# An antibody against the helices and strand edge of an IS200-like transposase domain

A tryptophan sat amid charged side chains in a helical stretch of the target, a transposase IS200-like domain-containing protein from Acidobacteriota. The binder, an antibody Fv, covered this stretch, a neighbouring strand and another helix. Nothing here was measured at the bench: structures and binding effects alike were computed.

Target sequence: MSIRVYSEINLHITWHTKDSLPFINAELRPKLYAFVKNKIVETDGVFFHGIGGIETHVHIAVSVRPSLHLDEWIGQLKGSSSYAMGKRLQWQHGYGVVSFGTRDLPWVLDYIKNQEEHHKRGLIHERLERIGE

Starting antibody: VH: DVQLQESGPSLVKPSQTLSLTCSVTGDEWFVGFLSWIRKFPGNRLEYMGYVDFRGITAYNPSLKSRISITRDTSKNQYYLDLNSVTTEDTATYYCANYLTMYWGQGTLVTVSA VL: DIVLTQSPATLSVTPGNSVSLSCRASQSVDFKLHWYQQKSHESPRLLIKYISTLESGIPSRFSGSGSGTDFTLSINSVETEDFGMYFCQQGHSTPYTFGGGTKLEIK

Predicted structure:
């Protein structure tokens, strides 16, 4: 957003618990979400839109500026969140990230908000669930 | 669960400003767009405008000189001001989060002398 | 502005028969086309979001289809509770707009 830069970069980010174990239970989930949200909100050049998921992974929507070092930043989010949760949580290596247009933001947020329902009914959007390498 | 609740006066006199508040609860993990929509007698629906996550507004051109949508993100509240109302502004007013996906219950506002 | 043209304006049907309601957009609305039901003296009720996704609590006799500019709401075996107004709405381009509605009435 400095001189002569216009950007509209929206990202959906997802990552899983170690071995897809259900670490993110009802007690841990609000603590984890609050920590990750606060880390995102305090990051200059990142706008937080939402966080959700089920017991085995998280989904996050953000808007970012072009200067963000995305891989390093995601690594810091995962690492600091795991550390803050102590022995209660371990993350799997890797993450998924896909971009989307601002006009799709409501649909992406609806998808993130209704994660339990989507996974229960097998109504999974492959592009947003894809992880890794 | 997301809940939206409109509040404000049910009666406004012509030429005054109609002011409504939308309170959003049960949505601590999301920062969304907030829209205002109204339903006229005779059941016509009009999209009035929104405020986005950056605080930028977009208004229906038919209302642009009279409408203001603002927000207080610390209270998770959103505000509609409609200036210089006439009896033609009598309608049920709704707020909706995520650009029409989650609606409030609506509040009837009557503009009458 | 994207104009949504709904047809027919009025549709008379005997309960038990099936109907289809049309919504045509003046330009592409991608997948951001929604359907609402509005009965007399009630608030609008979301039926279908994003062309074909049925909202929770809506009977399975309702369905939506289409793409781009041409969309259809179908009601299989109309029940007496289904009579009222039906609106399409686009969430693709500001200002977001509603169709003029189709009135579904008893024949």
């Amino acid at each position: 957003m400095s001189i002569r830069v216009y950007s509209e970069i929206n990202l959906h980010i997802t990552w899983h618990t170690k071995d897809s174990l259900p670490f993110i239970n009802a007690e841990l989930r609000p603590k984890l979400y609050a920590f990750v949200k606060n880390k995102i909100v305090e990051t200059d050049g990142v706008f937080f839109h939402g966080i959700g998921g089920i017991e085995t992974h998280v989904h996050i929507a953000v808007s970012v500026r072009p200067s963000l070092h995305l891989d390093e930043w995601i690594g810091q989010l995962k690492g600091s969140s795991s550390y803050a949760m102590g022995k209660r949580l371990q993350w799997q290596h890797g993450y998924g990230v896909v971009s989307f247009g601002t006009r799709d933001l409501p649909w992406v947020l609806d998808y993130i908000k209704n994660q339990e329902e989507h996974h229960k009914r097998g109504l999974i959007h492959e592009r947003l669930e894809r992880i890794g390498e | 669960d997301v809940q939206l609740q409109e509040s404000g006066p049910s009666l406004v006199k012509p030429s005054q400003t109609l002011s409504l508040t939308c309170s959003v609860t049960g949505d601590e993990w999301f920062v969304g767009f907030l829209s205002w929509i109204r339903k006229f007698p005779g059941n016509r629906l009009e999209y009035m405008g929104y405020v986005d996550f950056r605080g930028i507004t977009a208004y229906n051109p038919s209302l642009k000189s009279r409408i203001s949508i603002t927000r207080d993100t610390s209270k998770n509240q959103y505000y509609l001001d409609l200036n210089s109302v006439t009896t033609e502004d009598t309608a049920t007013y709704y707020c909706a989060n995520y650009l029409t996906m989650y609606w409030g219950q609506g509040t009837l506002v009557t503009v009458s002398a | 502005d994207i104009v949504l043209t709904q047809s027919p304006a009025t549709l008379s049907v005997t309960p038990g028969n099936s109907v289809s309601l049309s919504c045509r957009a003046s330009q592409s609305v991608d997948f951001k086309l929604h359907w609402y039901q509005q009965k007399s003296h009630e608030s609008p009720r979301l039926l279908i979001k994003y062309i074909s996704t049925l909202e929770s609590g809506i009977p399975s006799r309702f369905s939506g289809s289409g793409s781009g500019t041409d969309f259809t709401l179908s009601i299989n075996s109309v029940e007496t509770e289904d009579f009222g107004m039906y609106f399409c709405q686009q969430g693709h381009s500001t200002p977001y707009t509603f169709g003029g509605g189709t009135k579904l009435e008893i024949k």

Antibody residues are marked HC (heavy chain) or LC (light chain) and numbered sequentially along each chain; unmarked residues belong to the target. A script chose the substitutions, and each variant was compared with the best design so far, the incumbent.

## The heavy-chain loops

The first variant put leucine in place of HC Phe30 (CDR-H1) and tyrosine in place of HC Leu99 (CDR-H3), and it ranked worse. The phenylalanine had lain against Gly50, Leu109, Ile112 and Lys113, whereas leucine only grazed His49. HC Asp27 also lost its salt bridge to Lys113. HC Tyr99 kept the contact with Pro106, so the smaller side chain at HC 30 seemed the likelier cause.

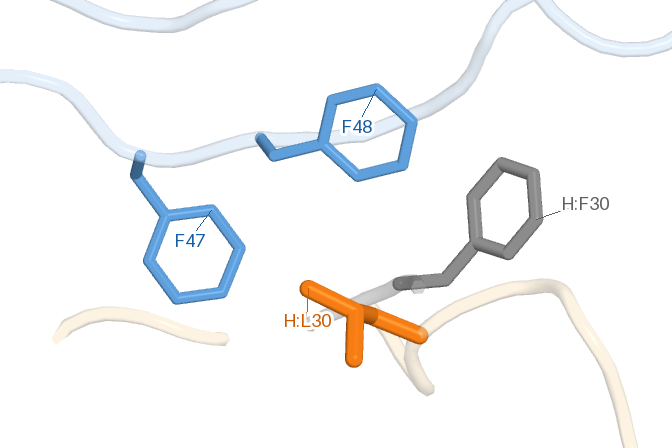
Leucine in place of HC Phe30 near target Phe47 and Phe48, with the old binder laid onto the new pose (old side chain gray, new orange, target blue). These views use one predicted model apiece and draw its polar contacts as dashes; only those that persist from model to model count as bonds in the text.

With glutamate in place of HC Gly26 (CDR-H1) and tyrosine in place of HC Phe53 (CDR-H2), computed binding went down sharply. The tyrosine hydrogen-bonded to Asn10 and Ser63 and stayed against Phe47 and His49, but left Leu105. The glutamate found no steady partner, while nearby HC Asp27, HC Glu28 and HC Trp29 each lost a contact. Replacing a flexible glycine may have strained that loop.

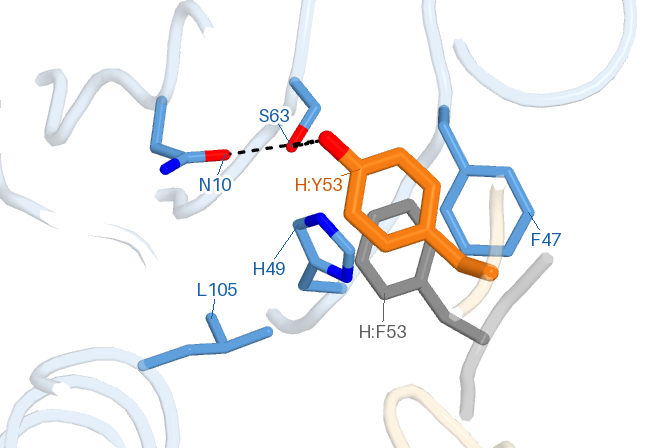
Tyrosine in place of HC Phe53, with target Asn10, Phe47, His49, Ser63 and Leu105.

Tryptophan in place of HC Phe33 (CDR-H1), together with leucine in place of HC Tyr102 (CDR-H3), brought a large predicted loss. The larger ring reached Pro106 as well as Leu105. However, leucine gave up the tyrosine's packing on Lys113, and the HC Asp27 salt bridge disappeared, suggesting that extra contact on one side could not repay a weaker hold on that lysine.

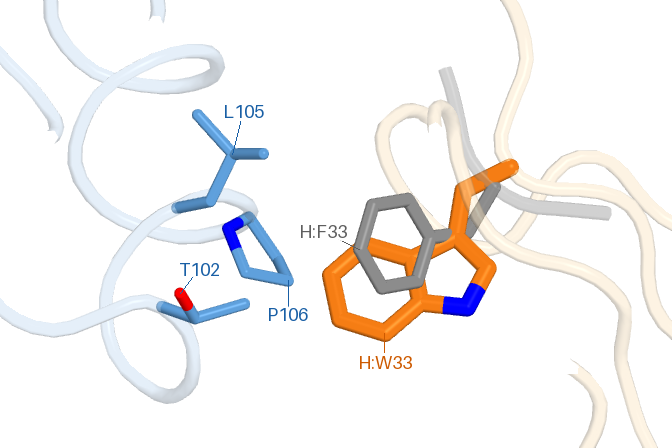
Tryptophan in place of HC Phe33, with target Thr102, Leu105 and Pro106.

## The strand edge and the helical face

Threonine in place of HC Val31 (CDR-H1) and aspartate in place of LC Lys32 (CDR-L1) were strongly disfavored by the calculation, which could not place the antibody reliably. The valine had paired backbone to backbone with His49, as threonine in principle could. The lysine had formed a salt bridge with Asp104, so reversing its charge plausibly turned attraction into repulsion.

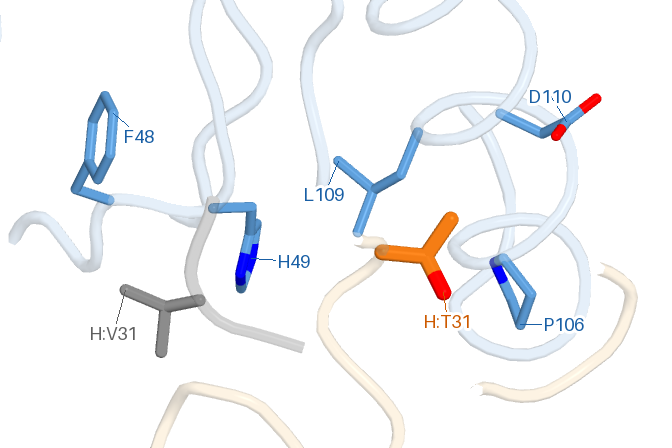
Threonine in place of HC Val31, laid onto the earlier pose, with target Phe48, His49, Pro106, Leu109 and Asp110.

A variant with tyrosine in place of HC Glu28 (CDR-H1) and methionine in place of LC Tyr50 (CDR-L2) ranked far worse, and its binding geometry was uncertain. HC Glu28 had used its backbone to hydrogen-bond with Lys37. LC Tyr50 had both rested on Trp107 and hydrogen-bonded to its backbone, a double role that methionine is poorly equipped to fill.

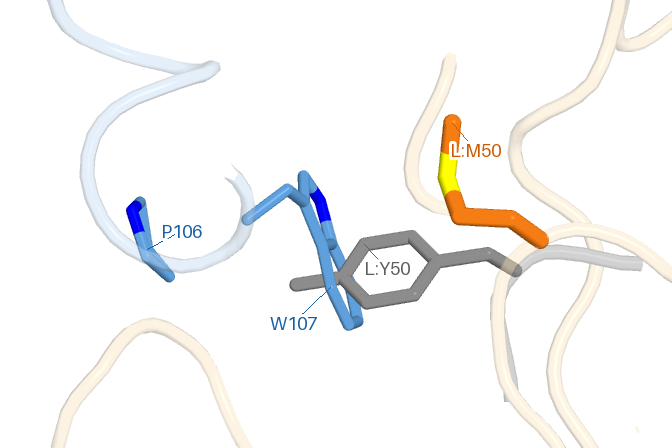
Methionine in place of LC Tyr50, with target Pro106 and Trp107.

Next came tyrosine in place of both HC Phe33 and LC His92 (CDR-L3), and the modelled interface improved. HC Tyr33 lay on Leu105 as phenylalanine had. Where histidine had only brushed Arg103, LC Tyr92 packed against it and made backbone and side-chain hydrogen bonds, although LC Lys32 lost its own bond to that residue. An aromatic ring with a hydroxyl suits arginine's flat, polar tip, which may explain the gain. Both substitutions were carried into the new incumbent.

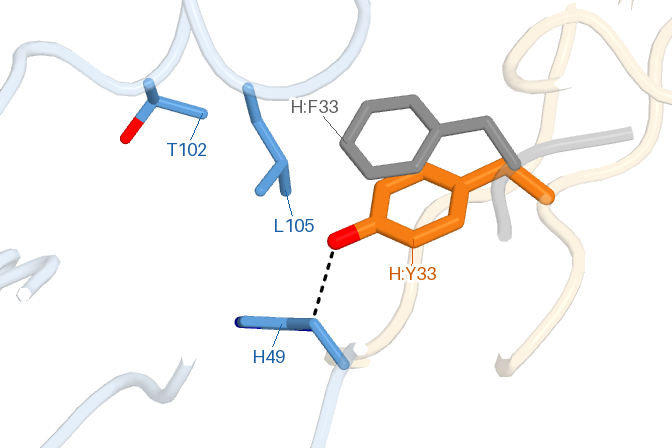
Tyrosine in place of HC Phe33, with target His49, Thr102 and Leu105.

Computed binding fell steeply with isoleucine in place of HC Asp27 (CDR-H1) and asparagine in place of LC Tyr50. No dependable pose emerged. Isoleucine could not supply the charge that had paired with Lys113, and asparagine, though able to hydrogen-bond, offered no ring to lay against Trp107. Either could have been responsible.

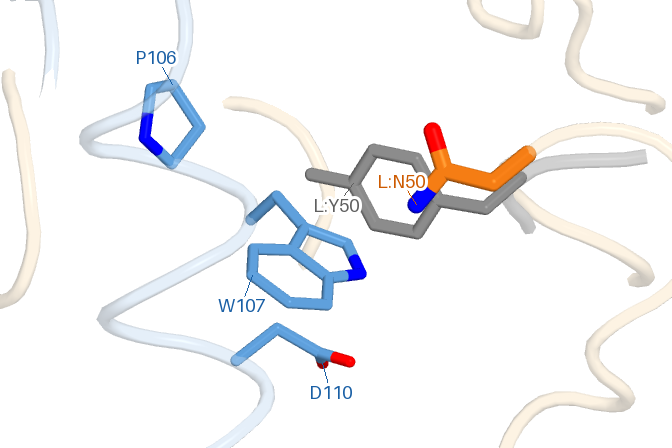
Asparagine in place of LC Tyr50, laid onto the earlier pose, with target Pro106, Trp107 and Asp110.

## CDR-H1 and its neighbours

Asparagine in place of HC Trp29 (CDR-H1) and arginine in place of HC Tyr33 produced a large predicted loss and left the pose in doubt. The tryptophan had covered the target's Pro30, Tyr33, Ala34 and Ile51 while pairing with the Ile51 backbone. A small polar side chain probably could not fill that hydrophobic patch, and arginine would have brought charge to Leu105.

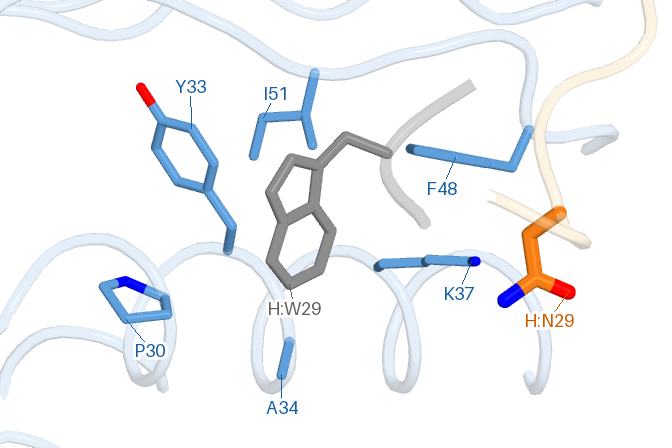
Asparagine in place of HC Trp29, laid onto the earlier pose, with target Pro30, Tyr33, Ala34, Lys37, Phe48 and Ile51.

The modelled interface deteriorated with methionine in place of HC Tyr33 and tryptophan in place of HC Tyr102. Methionine left Leu105 and only skimmed Pro106, while tryptophan scarcely reached Lys113. An unfavorable approach between LC Asp30 and Asp104 disappeared, but that apparently did not offset the looser packing.

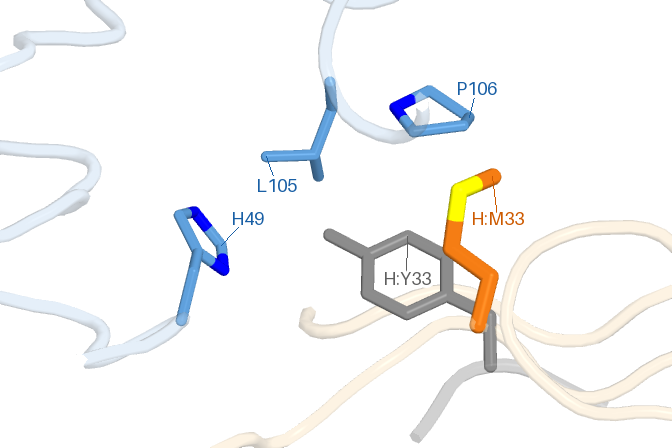
Methionine in place of HC Tyr33, with target His49, Leu105 and Pro106.

Proline in place of HC Val31, paired with phenylalanine in place of LC Tyr92, ranked far worse and gave no trustworthy pose. In the incumbent, the valine packed on Phe48 and His49 besides making its backbone bond. Proline lacks an amide hydrogen and tends to disrupt such strand pairing, while phenylalanine lacks the hydroxyl that tyrosine could offer Arg103.

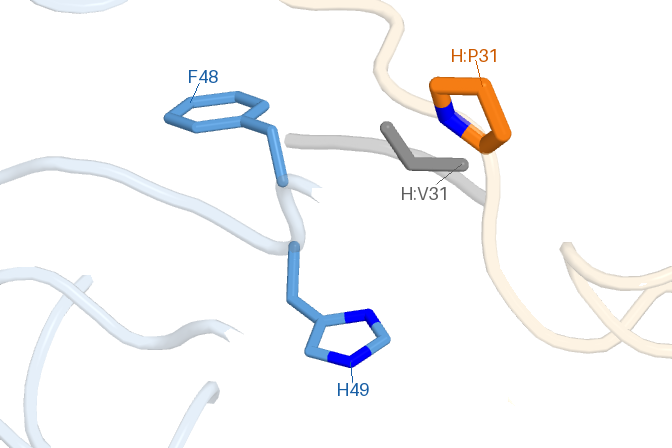
Proline in place of HC Val31, laid onto the earlier pose, with target Phe48 and His49.

## Around Leu105 and Pro106

Tyrosine in place of HC Phe53 returned, now with threonine in place of HC Leu99, and the pair was favored by the calculation. This time the tyrosine kept phenylalanine's contacts with Phe47, His49, Ser63 and Leu105. Threonine touched Leu109 as well as Pro106, perhaps fitting the helix more snugly, while HC Tyr33 left Leu105 and hydrogen-bonded to His49. Both substitutions entered the incumbent. The result cast suspicion on HC Glu26 in the earlier pairing, although the backgrounds differed.

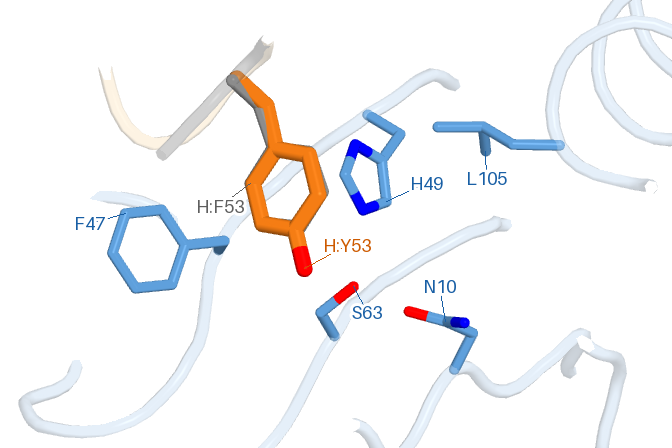
Tyrosine in place of HC Phe53, with target Asn10, Phe47, His49, Ser63 and Leu105.

Aspartate in place of HC Trp29 and leucine in place of HC Tyr33 sent computed binding far down. The aspartate held no lasting contact, and leucine traded the His49 hydrogen bond for packing on Leu105. The antibody shifted, gaining contacts near Tyr6 but losing others with Lys37, Gly50 and Lys113, consistent with the tryptophan having anchored the loop.

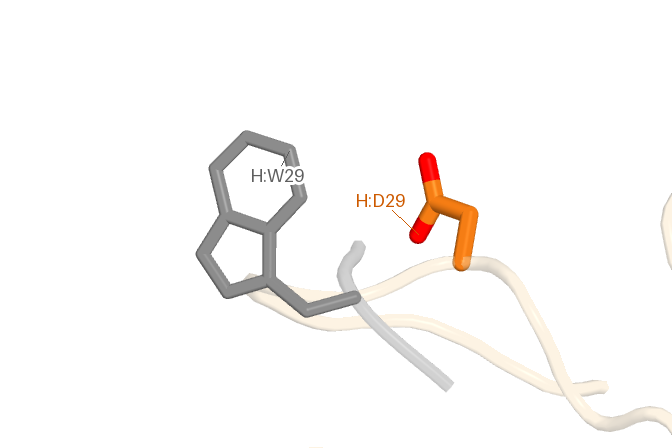
Aspartate in place of HC Trp29, with the old binder laid onto the new pose and no target residue close enough to draw.

## Arg103 and the strand-side pocket

Histidine in place of HC Tyr98 (CDR-H3) and glutamine in place of LC Tyr92 ranked much worse. Histidine preserved the packing on Pro106, but glutamine lost both the packing and the hydrogen bonds at Arg103. Polarity alone seemed insufficient there.

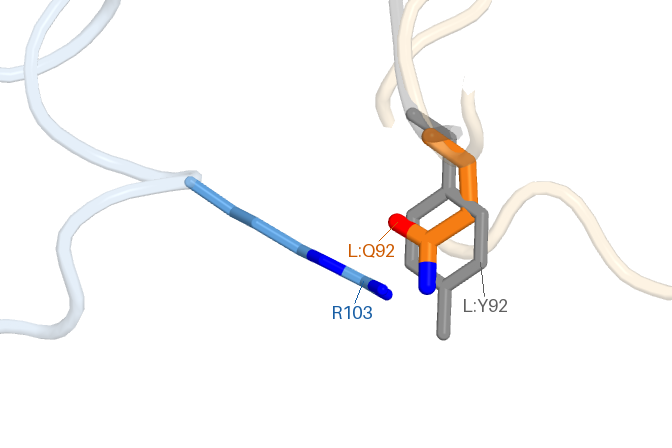
Glutamine in place of LC Tyr92, with target Arg103.

With tryptophan in place of HC Phe30 and isoleucine in place of HC Val31, the modelled interface deteriorated greatly. Tryptophan kept Lys113 but lost Gly50, Leu109 and Ile112, as though too bulky for the pocket. Isoleucine retained the backbone bond to His49 but packed only on Phe48. HC Tyr102 gained a hydrogen bond to Lys113, while HC Asp27 lost its salt bridge.

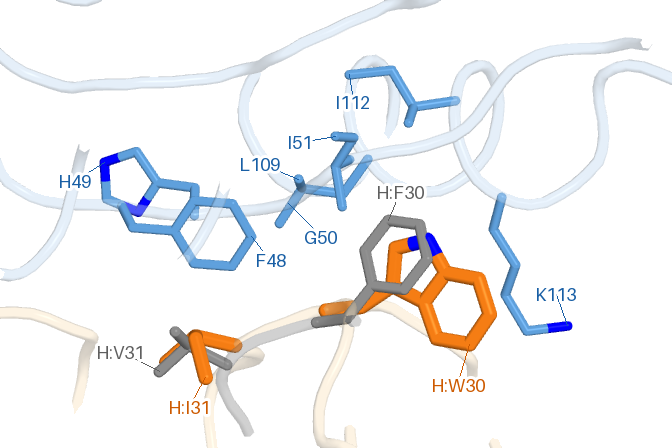
Tryptophan in place of HC Phe30 and isoleucine in place of HC Val31, with target Phe48, His49, Gly50, Ile51, Leu109, Ile112 and Lys113.

## What the target wanted

The best design carried HC Tyr33, HC Tyr53, HC Thr99 and LC Tyr92. It ranked far better than the start, with a confidently predicted interface.

Final antibody: VH: DVQLQESGPSLVKPSQTLSLTCSVTGDEWFVGYLSWIRKFPGNRLEYMGYVDYRGITAYNPSLKSRISITRDTSKNQYYLDLNSVTTEDTATYYCANYTTMYWGQGTLVTVSA VL: DIVLTQSPATLSVTPGNSVSLSCRASQSVDFKLHWYQQKSHESPRLLIKYISTLESGIPSRFSGSGSGTDFTLSINSVETEDFGMYFCQQGYSTPYTFGGGTKLEIK

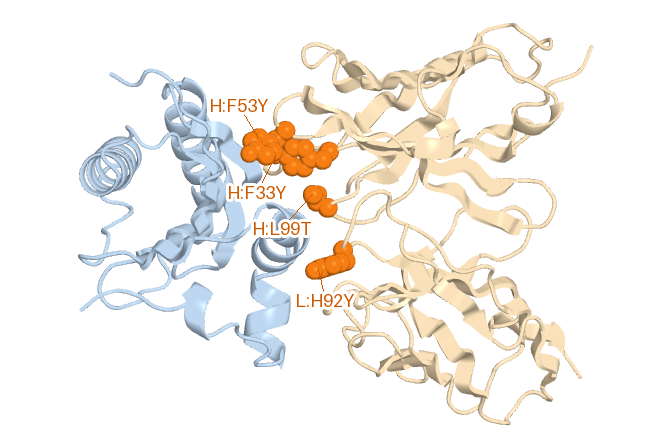
The final complex, with the target pale blue, the binder pale orange and the side chains that differ from the start as orange spheres.

Substitutions always came in pairs, so individual preferences remained inferences. The predictions favored an intact CDR-H1 along the target's strand: tryptophan at HC 29 for the hydrophobic patch, phenylalanine at HC 30 for the Leu109 and Ile112 pocket, and valine at HC 31 for pairing with His49. They favored tyrosines at HC 33 and HC 53 near His49, at LC 50 against Trp107 and at LC 92 against Arg103, with a compact threonine at HC 99. Complementary charges lined the edges, with HC Asp27 facing Lys113, LC Lys32 facing Asp104 and framework LC Lys49 facing Asp110.

The calculations argued against small polar residues at HC 29, resizing HC Phe30, proline at the strand edge, removing or reversing paired charges, and giving up the tyrosines that met Trp107 and Arg103.